# Reading a designed minibinder interface on shikimate kinase, mutation by mutation

Target, shikimate kinase from Planctomycetota: MPTLPLRRHIILMGLRASGKSTLGAETALLLGVPFVDLDDRTRAILGDPTVAKAFERVGEPGFRAAESTALAEALAQPPQVIALGGGTPTAPRAADALAAARRESRALLVFLDLPLELLAERLAAHQGDRPSLTGRGVVEEIEDVARMRRPLYAALAELRFFEPLRATALVSIITSQVGSDSSSTRG
Starting binder, a 63-residue minibinder: MKKKKLTKEERKEIRELLAFLQEQMEQIDKLFQQTNDPEDKKEFKRIYKSYLKKYKKQAKMLQ

Here is the predicted structure of the unmutated complex.
Amino acid sequence: MPTLPLRRHIILMGLRASGKSTLGAETALLLGVPFVDLDDRTRAILGDPTVAKAFERVGEPGFRAAESTALAEALAQPPQVIALGGGTPTAPRAADALAAARRESRALLVFLDLPLELLAERLAAHQGDRPSLTGRGVVEEIEDVARMRRPLYAALAELRFFEPLRATALVSIITSQVGSDSSSTRG
Amino acid sequence: MKKKKLTKEERKEIRELLAFLQEQMEQIDKLFQQTNDPEDKKEFKRIYKSYLKKYKKQAKMLQ
Repeated sequence: MPTLPLRRHIILMGLRASGKSTLGAETALLLGVPFVDLDDRTRAILGDPTVAKAFERVGEPGFRAAESTALAEALAQPPQVIALGGGTPTAPRAADALAAARRESRALLVFLDLPLELLAERLAAHQGDRPSLTGRGVVEEIEDVARMRRPLYAALAELRFFEPLRATALVSIITSQVGSDSSSTRG
Repeated sequence: MKKKKLTKEERKEIRELLAFLQEQMEQIDKLFQQTNDPEDKKEFKRIYKSYLKKYKKQAKMLQ
């Protein structure tokens, strides 16, 4: 594994079941840097055993406030891989922080923009024999969330993938993007 | 949804996505040519094809 110093945080965004955490953890391992799951950090800040319990106790505004704290803490560390929560870019403070980090070359924002049918298939497989109870199908249920959130992710993203990819491929792409522009220093 | 008439902003967003996809396809092609790992070559080819598919679909919307 190359020991090339990572100069930017690698931030993974996407809808639920896009594989942000798995790809993020594998990518972080290959890069030799820590991995942060932002939902886990937010939950830890709030002191709740699950994201659902945190939401129930403090509501969405309370969760988003803690999430902004978790994001700021993660961005203050040396470069690492950060998987956002699915709703992180919906909060203006978090969105502004992400945009600023991108603009200041402190983060590289990656949108895993997978087809809704694939996400629906993954969600169904995760639940085992739990059927859709709405009658609208899993694709239709996540379509509304995607309609609201995809434009937010797209506006932030510097890399965007429309099919799953392996961590080795992502590392190769990141290495070609992150390291090449900061070579000029006068000693 | 009828896509007969796009707003000026929607057309701008599509053109920006097309430019992004073209740039990404060029980068992926470079990586494809530079790697010797057969699994990475297969992966980069698949990524390239996904960008091309998206490019064609978006370019058609501007017609």

## The site and the starting contacts

Shikimate kinase phosphorylates shikimate on the route to the aromatic amino acids. The patch that matters here runs from the loop residue Glu158 through a short strand (Leu159, Arg160, Phe161) and a loop (Phe162 to Arg166) into a helix (Thr168 to Gln177). Any residue numbered 158 or above is the target's; any numbered 63 or below is the binder's.

The binder lays two helices on this patch. On helix 1, Phe20 and Leu21 cover the strand side, while Ile28 and Leu31 reach Ile173. On helix 2, Phe44 and Ile47 bury nonpolar surface, Asp40 pairs with Arg166, Arg46 pairs with Glu163, and Tyr51 reaches Arg160.

Everything below is computed, structures and outcomes alike: these are model predictions of binding, not measurements. Each mutant is compared with the current lead, which at first is the starting design.

## Helix 2 and the groove around Ala169 and Ile173

The first mutant combines p.Phe44Tyr and p.Ile47Asp. Phe44 sits against the target's Ala169, Ser172 and Ile173, and Ile47 against Phe161 and Leu165. The p.Phe44Tyr/p.Ile47Asp variant is predicted to lose a great deal of affinity for the target, so the lead is unchanged. The model finds no reliable placement, so there are no new contacts to read. A likely contributor is the negative charge Asp47 brings to a nonpolar spot.

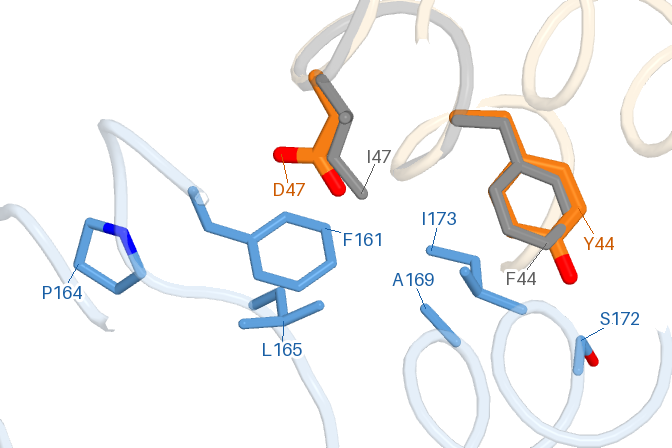
Close-up of p.Ile47Asp and p.Phe44Tyr laid onto the earlier design's pose, with old side chains gray, new ones orange, and target residues Phe161, Pro164, Leu165, Ala169, Ser172 and Ile173 blue. Here and below, any dashes link polar atoms that lie close in one sampled model; the discussion ignores those that don't recur across predictions.

Next come p.Leu17Asn and p.Phe44Leu. Leu17, on helix 1, only grazes the target's Arg160; Phe44 has the same three neighbors as before. The modelled grip of this variant on the target loosens badly, and the lead stays. Again no trustworthy pose emerges. Leucine is smaller than phenylalanine and has no ring, so it probably fills less of the space by Ile173, though Asn17 may share the blame.

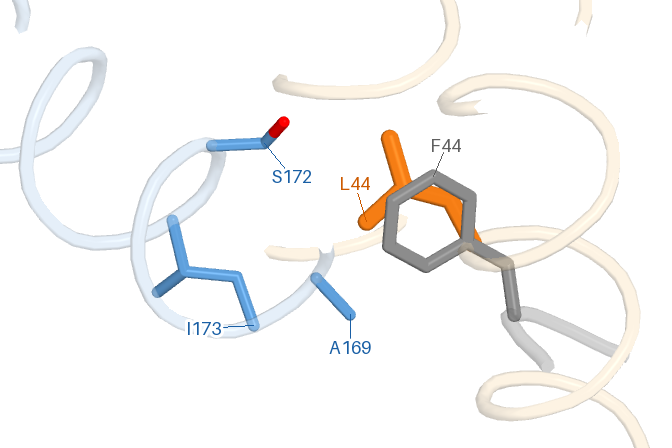
Close-up of p.Phe44Leu with target residues Ala169, Ser172 and Ile173.

The next mutant carries p.Ile28Val and p.Asp40Ala. Ile28 packs against the target's Ile173, while Asp40 forms a salt bridge with Arg166 and a hydrogen bond with Thr168. The predicted interaction made by this variant loses strength against the current lead, which is kept. Val28 has no lasting contact, and Ala40 just brushes Thr168, Ala169 and Ser172. The binder shifts, with Phe20 now on Phe162 and new hydrogen bonds from Thr35 to Ser172 and Ser50 to Glu163. Those don't seem to compensate, perhaps because alanine has no charge to offer Arg166.

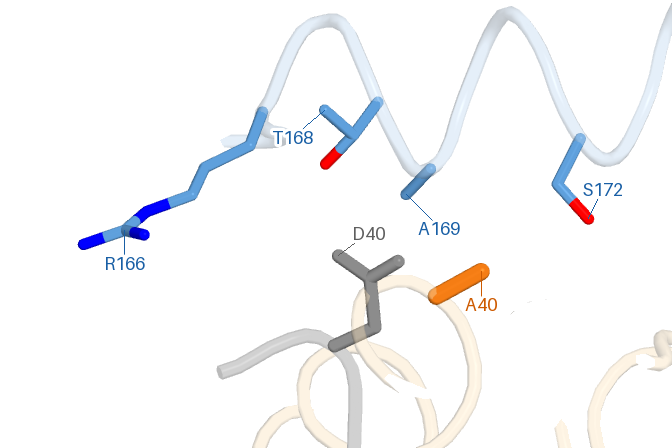
Close-up of p.Asp40Ala with target residues Arg166, Thr168, Ala169 and Ser172.

Now p.Ile47Val and p.Ser50Glu. Ile47 still lies on the target's Phe161 and Leu165, and Ser50 rests on Glu163. If the pair is introduced into the binder, binding to the target is expected to weaken severely; neither mutation is carried forward. The pose is too uncertain to give contacts. One plausible problem is like charge, since Glu50 would face the target's Glu163.

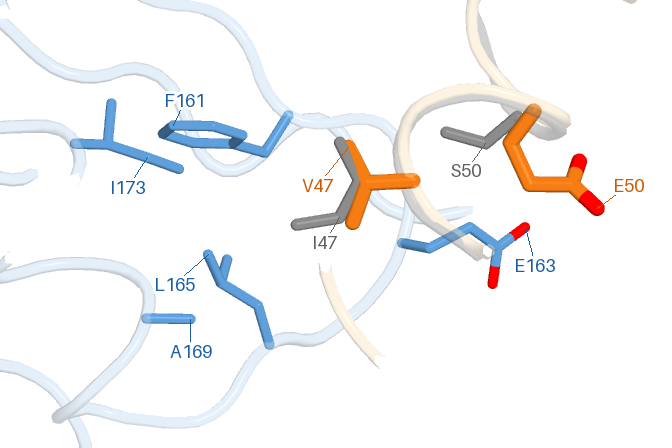
Close-up of p.Ile47Val and p.Ser50Glu with target residues Phe161, Glu163, Leu165, Ala169 and Ile173.

The following mutant pairs p.Phe44Leu with p.Ile47Val, altering both nonpolar residues that helix 2 sets against Phe161, Leu165, Ala169, Ser172 and Ile173. Introducing them into the binder decreases its predicted affinity for the target, and the lead stands. Leu44 is left skimming Ile173, and Val47 keeps Phe161 but not Leu165. Leu31 picks up Ser172, while Arg46 drops its salt bridge with Glu163. Two smaller side chains probably cover less nonpolar surface.

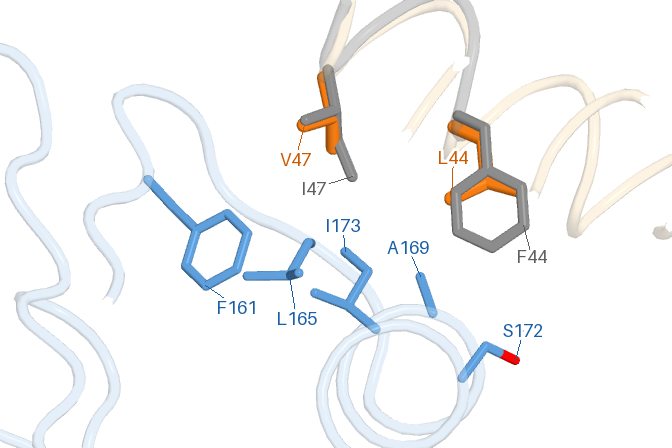
Close-up of p.Ile47Val and p.Phe44Leu with target residues Phe161, Leu165, Ala169, Ser172 and Ile173.

Then p.Leu31Phe and p.Ser50Leu. Leu31 packs on the target's Ile173 from helix 1; Ser50 touches Glu163 from helix 2. Here's the takeaway for this pair: predicted binding deteriorates sharply, and the lead is unchanged. No dependable pose is available. Both replacements are bulkier than the originals, so crowding is a reasonable guess, but the two can't be separated.

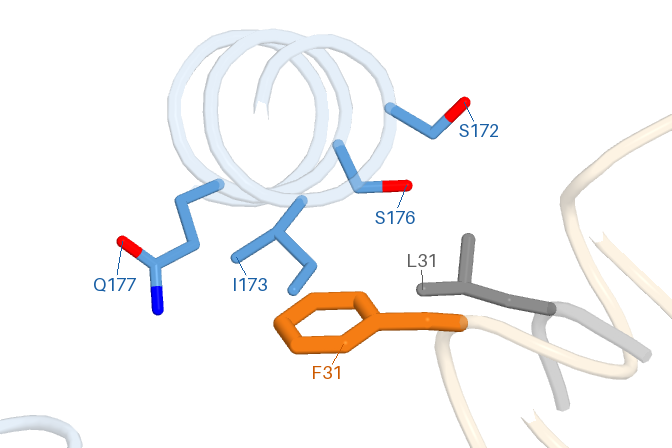
Close-up of p.Leu31Phe with target residues Ser172, Ile173, Ser176 and Gln177.

## Tyr51, and helix 1 alongside Ser172 to Gln177

The next mutant has p.Leu17Gly and p.Tyr51Pro. Leu17 barely reaches the target's Arg160. Tyr51 does more: its side chain hydrogen-bonds to the backbone of Arg160 and packs on Phe161 and Phe162. The variant is predicted to lose affinity for the target, so the lead remains. Gly17 touches nothing steadily, and Pro51 keeps only Phe162. Gln24 gains Leu159 and the Arg160 backbone, and Ser50 hydrogen-bonds to Glu163, but Ile28 and Phe44 both lose Ile173 and Arg46 loses its salt bridge with Glu163. Proline fits poorly inside a helix, which may explain some of this disturbance.

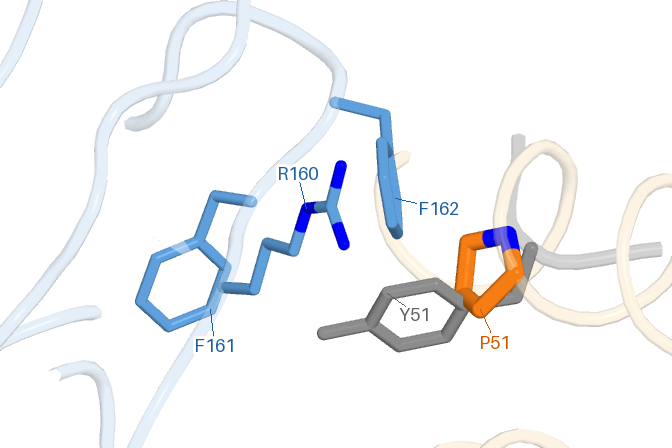
Close-up of p.Tyr51Pro with target residues Arg160, Phe161 and Phe162.

Next, p.Gln27Ile and p.Lys57Ile. Gln27 lightly touches the target's Ser176 and Gln177, and Lys57 has no steady contact. The modelled grip of the variant on the target tightens, and both mutations are carried into a new current lead. Ile27 makes the same light touches and Ile57 still makes none. Elsewhere Gln24 gains a hydrogen bond to Gln177 and Leu31 gains Ser172, while Ile47 gives up Phe161. Those contacts may help, but they don't show which mutation matters.

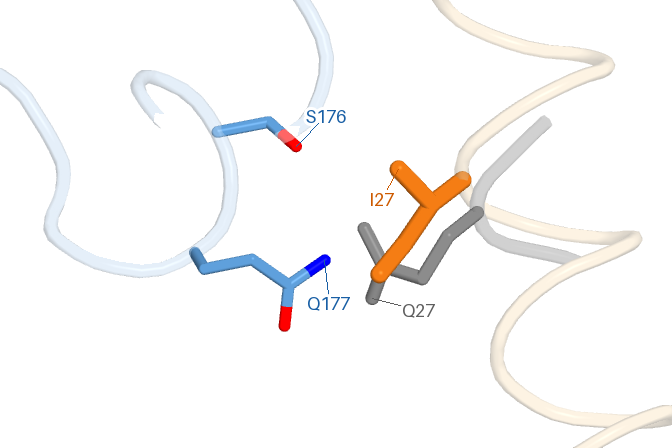
Close-up of p.Gln27Ile with target residues Ser176 and Gln177.

On that lead, the next mutant adds p.Leu31His and p.Glu43Asp. Leu31 packs on the target's Ser172 and Ile173. Glu43 packs on Leu165, Arg166 and Ala169, with a side-chain hydrogen bond to the Arg166 backbone. The predicted interaction made by this variant loses strength against the current lead, which stays in place. His31 gains a hydrogen bond to Ser172 and touches Ile173 and Ser176; Asp43 keeps its hydrogen bond and adds a salt bridge with Arg166. But Ile28 leaves Ile173, Gln24 swaps Gln177 for Glu158 and Leu159, and Phe20 trades Leu159 for Glu158. Asp43, being shorter, also loses its packing on Leu165 and Ala169, a possible cost.

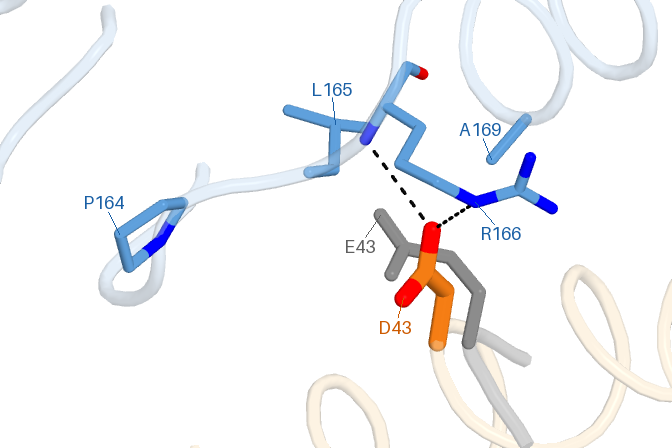
Close-up of p.Glu43Asp with target residues Pro164, Leu165, Arg166 and Ala169.

After that come p.Leu21Phe and p.Ser50Ala. In this lead Leu21 only grazes the target's Phe162, and Ser50 packs on Glu163. If both are introduced into the binder, binding to the target is expected to weaken greatly, and neither is kept. There is no firm pose to inspect, and the old contacts don't explain so large a drop.

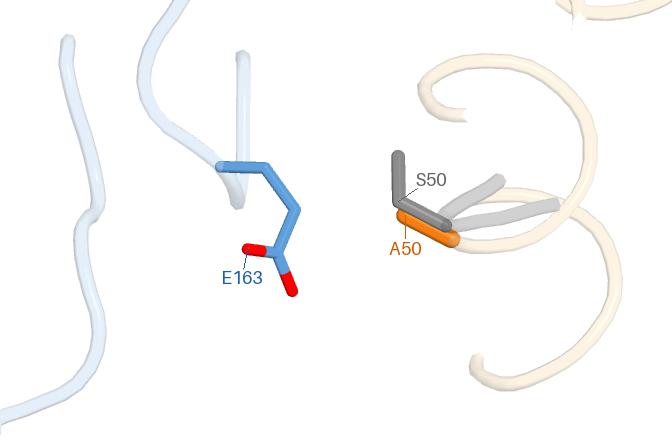
Close-up of p.Ser50Ala with target residue Glu163.

## Around Arg166

The next mutant joins p.Asp40Asn and p.Phe44Trp. Asp40 holds the target's Arg166 by a salt bridge and Thr168 by a hydrogen bond; Phe44 packs on Ala169, Ser172 and Ile173. Introducing the pair into the binder greatly decreases its predicted affinity for the target, and the lead stands. Asn40 keeps a hydrogen bond to Arg166 but loses Thr168, while Trp44 touches the same three residues as Phe44. Glu43 gains a salt bridge with Arg166 but leaves Leu165, Phe20 gains Glu158, and Gln24 loses Gln177. Asparagine's missing charge is a likely factor, though the larger Trp44 isn't cleared.

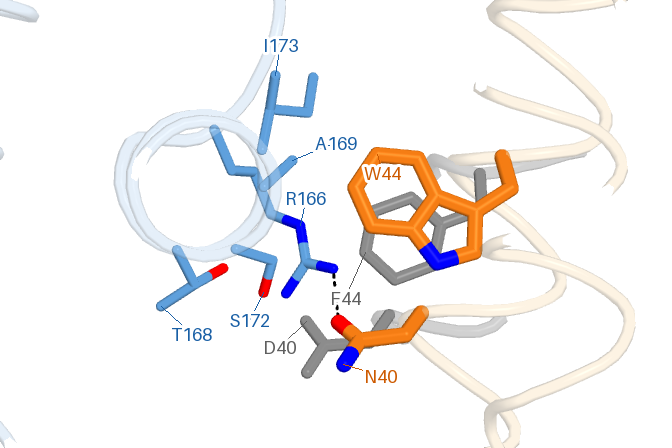
Close-up of p.Phe44Trp and p.Asp40Asn with target residues Arg166, Thr168, Ala169, Ser172 and Ile173.

Then p.Glu39Lys and p.Lys54Glu, a charge swap in each direction on helix 2. Glu39 barely meets the target's Arg166, and Lys54 packs on Phe162. Here's the takeaway for this pair: predicted binding improves, and both mutations join the current lead. Lys39 and Glu54 make the same contacts as the residues they replace, so the contacts don't explain the gain.

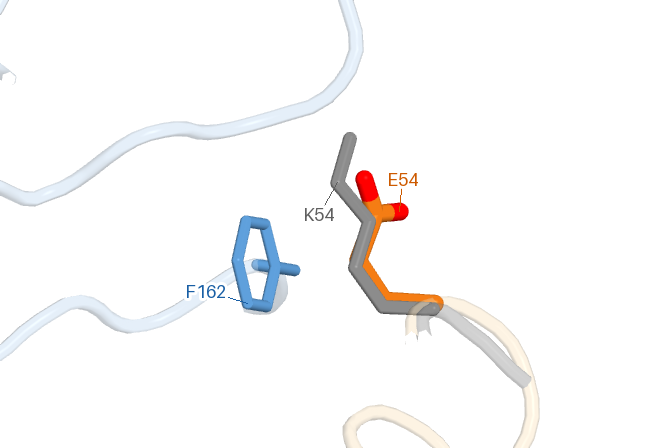
Close-up of p.Lys54Glu with target residue Phe162.

The following mutant has p.Leu31Arg and p.Lys39Glu, the second restoring the original residue. Leu31 packs on the target's Ser172 and Ile173; Lys39 only brushes Arg166. The variant is predicted to lose much of its affinity for the target, so the lead is kept. Arg31 hydrogen-bonds to Ser172 and packs on Ile173 and Ser176, and Glu39 still brushes Arg166. Phe44 loses Ser172, Tyr51 loses Phe161, and Gln24 leaves Gln177 for Glu158 and Leu159, while Phe20 adds Glu158. A charged side chain beside nonpolar Ile173 is a plausible burden.

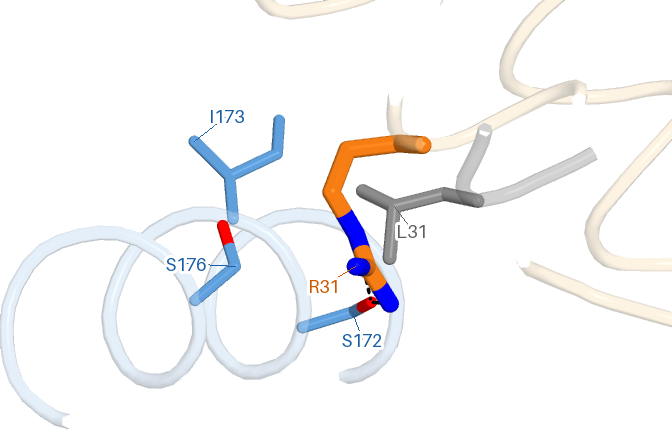
Close-up of p.Leu31Arg with target residues Ser172, Ile173 and Ser176.

Next are p.Phe20Tyr and p.Ser50Phe. Phe20 packs on the target's Leu159 and Arg160, and Ser50 on Glu163. The modelled grip of the variant on the target loosens drastically; the lead doesn't change. The pose can't be trusted for new contacts. Phenylalanine is far bulkier than serine, so Phe50 may crowd the Glu163 region, but Tyr20 can't be ruled out.

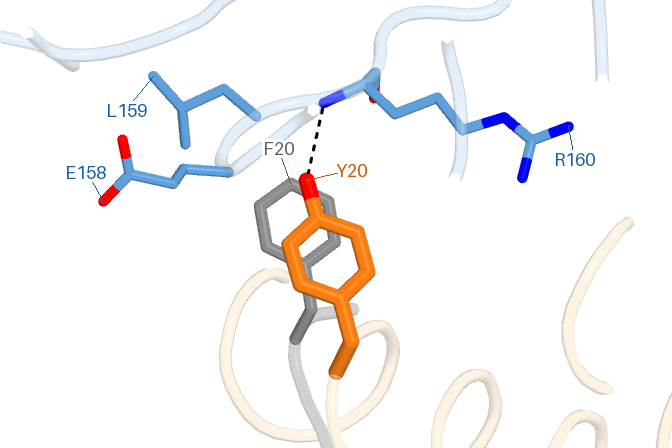
Close-up of p.Phe20Tyr with target residues Glu158, Leu159 and Arg160.

Now p.Glu43Val and p.Ile47Val. Glu43 packs on the target's Leu165, Arg166 and Ala169 and hydrogen-bonds to the Arg166 backbone; Ile47 packs on Leu165. The predicted interaction made by this variant gains strength over the current lead, and both valines are carried forward. Val43 keeps all three packing contacts without the hydrogen bond, and Val47 lightly touches Phe161 and Leu165. Asp37 gains a salt bridge with Arg166, Asp40 adds packing on Thr168 and Ala169, and Phe44 loses Ser172. Nonpolar Val43 probably suits Leu165 and Ala169, while the aspartates serve Arg166.

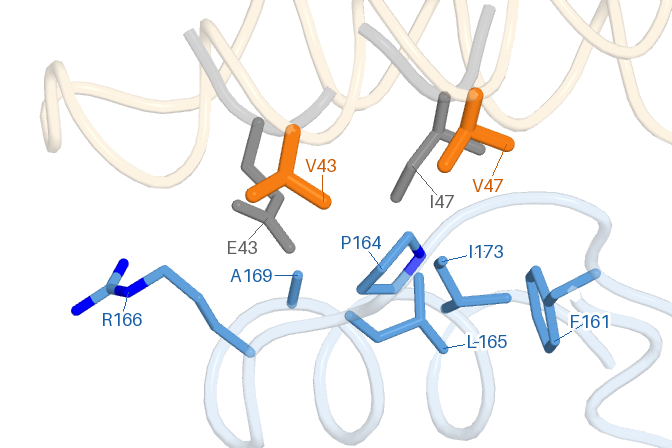
Close-up of p.Glu43Val and p.Ile47Val with target residues Phe161, Pro164, Leu165, Arg166, Ala169 and Ile173.

## Gln24, Tyr51 and the strand edge

The next mutant brings p.Gln24Glu and p.Lys39Arg. Gln24 hydrogen-bonds to the target's Gln177, and Lys39 now packs on Arg166. If the pair is introduced into the binder, binding to the target is expected to weaken strongly, so neither is adopted. Glu24 keeps the hydrogen bond and Arg39 keeps the packing. Arg39 does put like charge near Arg166, but so does Lys39, so the contacts leave the drop unexplained.

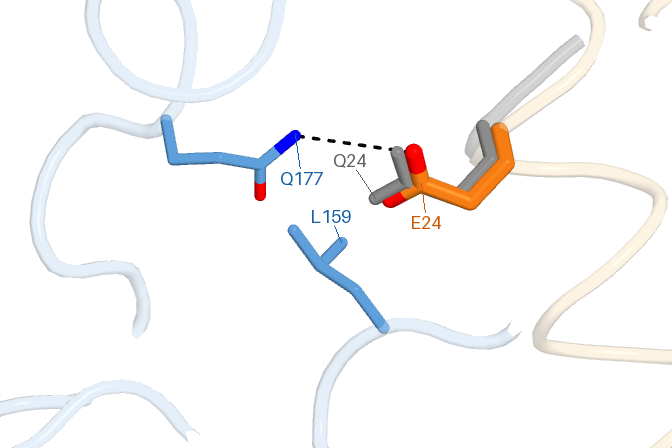
Close-up of p.Gln24Glu with target residues Leu159 and Gln177.

Then p.Ile27Leu and p.Tyr51Asp. Ile27 lightly touches the target's Ser176 and Gln177; Tyr51 holds the Arg160 backbone, Phe161 and Phe162. Introducing them into the binder sharply decreases its predicted affinity for the target, and the lead stays. Leu27 keeps its touches and adds a slight one to Ile173, but Asp51 merely grazes Arg160 and Phe162. Gln24 turns from Gln177 to the Arg160 backbone and Phe161. Losing the aromatic ring at 51 is the likelier cause.

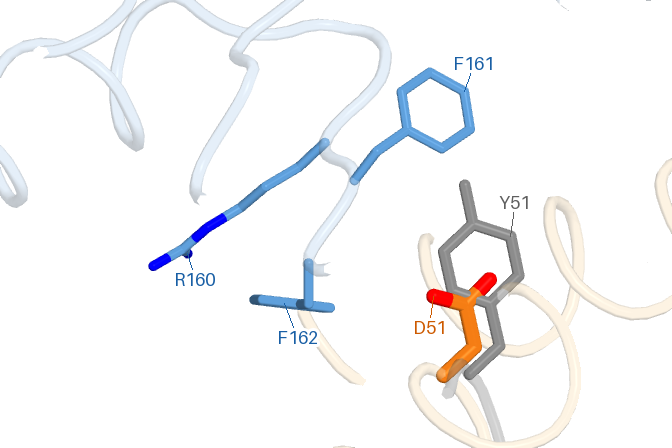
Close-up of p.Tyr51Asp with target residues Arg160, Phe161 and Phe162.

The next mutant holds p.Val47Arg and p.Tyr51Ile. Val47 lightly touches the target's Phe161 and Leu165, and Tyr51 has the contacts just described. Here's the takeaway for this pair: predicted binding deteriorates severely, and the lead is retained. No reliable pose comes out. Isoleucine has neither the ring nor the hydroxyl of tyrosine, which may matter, as may the charge on Arg47.

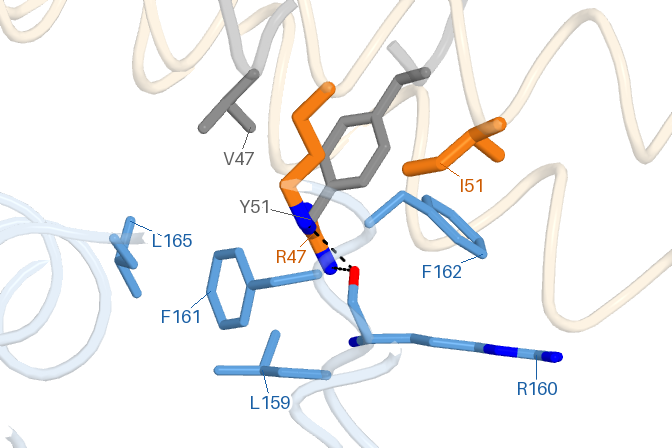
Close-up of p.Val47Arg and p.Tyr51Ile with target residues Leu159, Arg160, Phe161, Phe162 and Leu165.

## The whole complex

That leaves the lead with Val43 and Val47 as the best design overall. It differs from the start by p.Gln27Ile, p.Glu39Lys, p.Glu43Val, p.Ile47Val, p.Lys54Glu and p.Lys57Ile, and its predicted binding is far better than the starting design's.

Final binder: MKKKKLTKEERKEIRELLAFLQEQMEIIDKLFQQTNDPKDKKVFKRVYKSYLKEYKIQAKMLQ

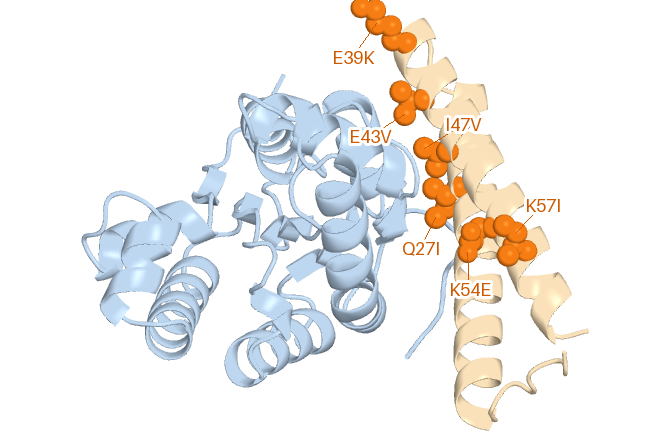
The whole final complex, with the target pale blue, the binder pale orange, and the side chains that differ from the start shown as orange spheres.

## What this target wants from a binder

The predictions favor a nonpolar core framed by a few well-placed polar contacts. Nearly every change came as part of a pair, so most of these lessons are leanings, not proofs.

Against Ala169 and Ile173, keep phenylalanine at 44: Tyr, Leu and Trp all appear only in weaker predicted variants. Keep leucine at 31, where Phe, His and Arg fare no better, even when His or Arg gains a hydrogen bond to Ser172. Ile28 belongs to the same nonpolar cluster.

By Leu165, valine at 43 looks favorable and valine at 47 is at least tolerated in that setting. Avoid charge at 47, where both Asp and Arg accompany large predicted losses.

For Arg166, keep an acid at 40; Ala and Asn both coincide with weaker predicted binding. Asp37 can add a second salt bridge. Lys39 is part of an improved pair, for reasons the contacts don't reveal.

At the strand edge, Tyr51 offers both a ring for Phe161 and Phe162 and a hydrogen bond to the Arg160 backbone, and Pro, Asp and Ile each fail to replace it in the predictions. Phe20 covers Leu159 and Arg160, and Gln24 reaches Gln177; both are best left alone on present evidence. So is Ser50 near Glu163, where Glu, Leu, Ala and Phe all occur in much weaker variants, though never by themselves.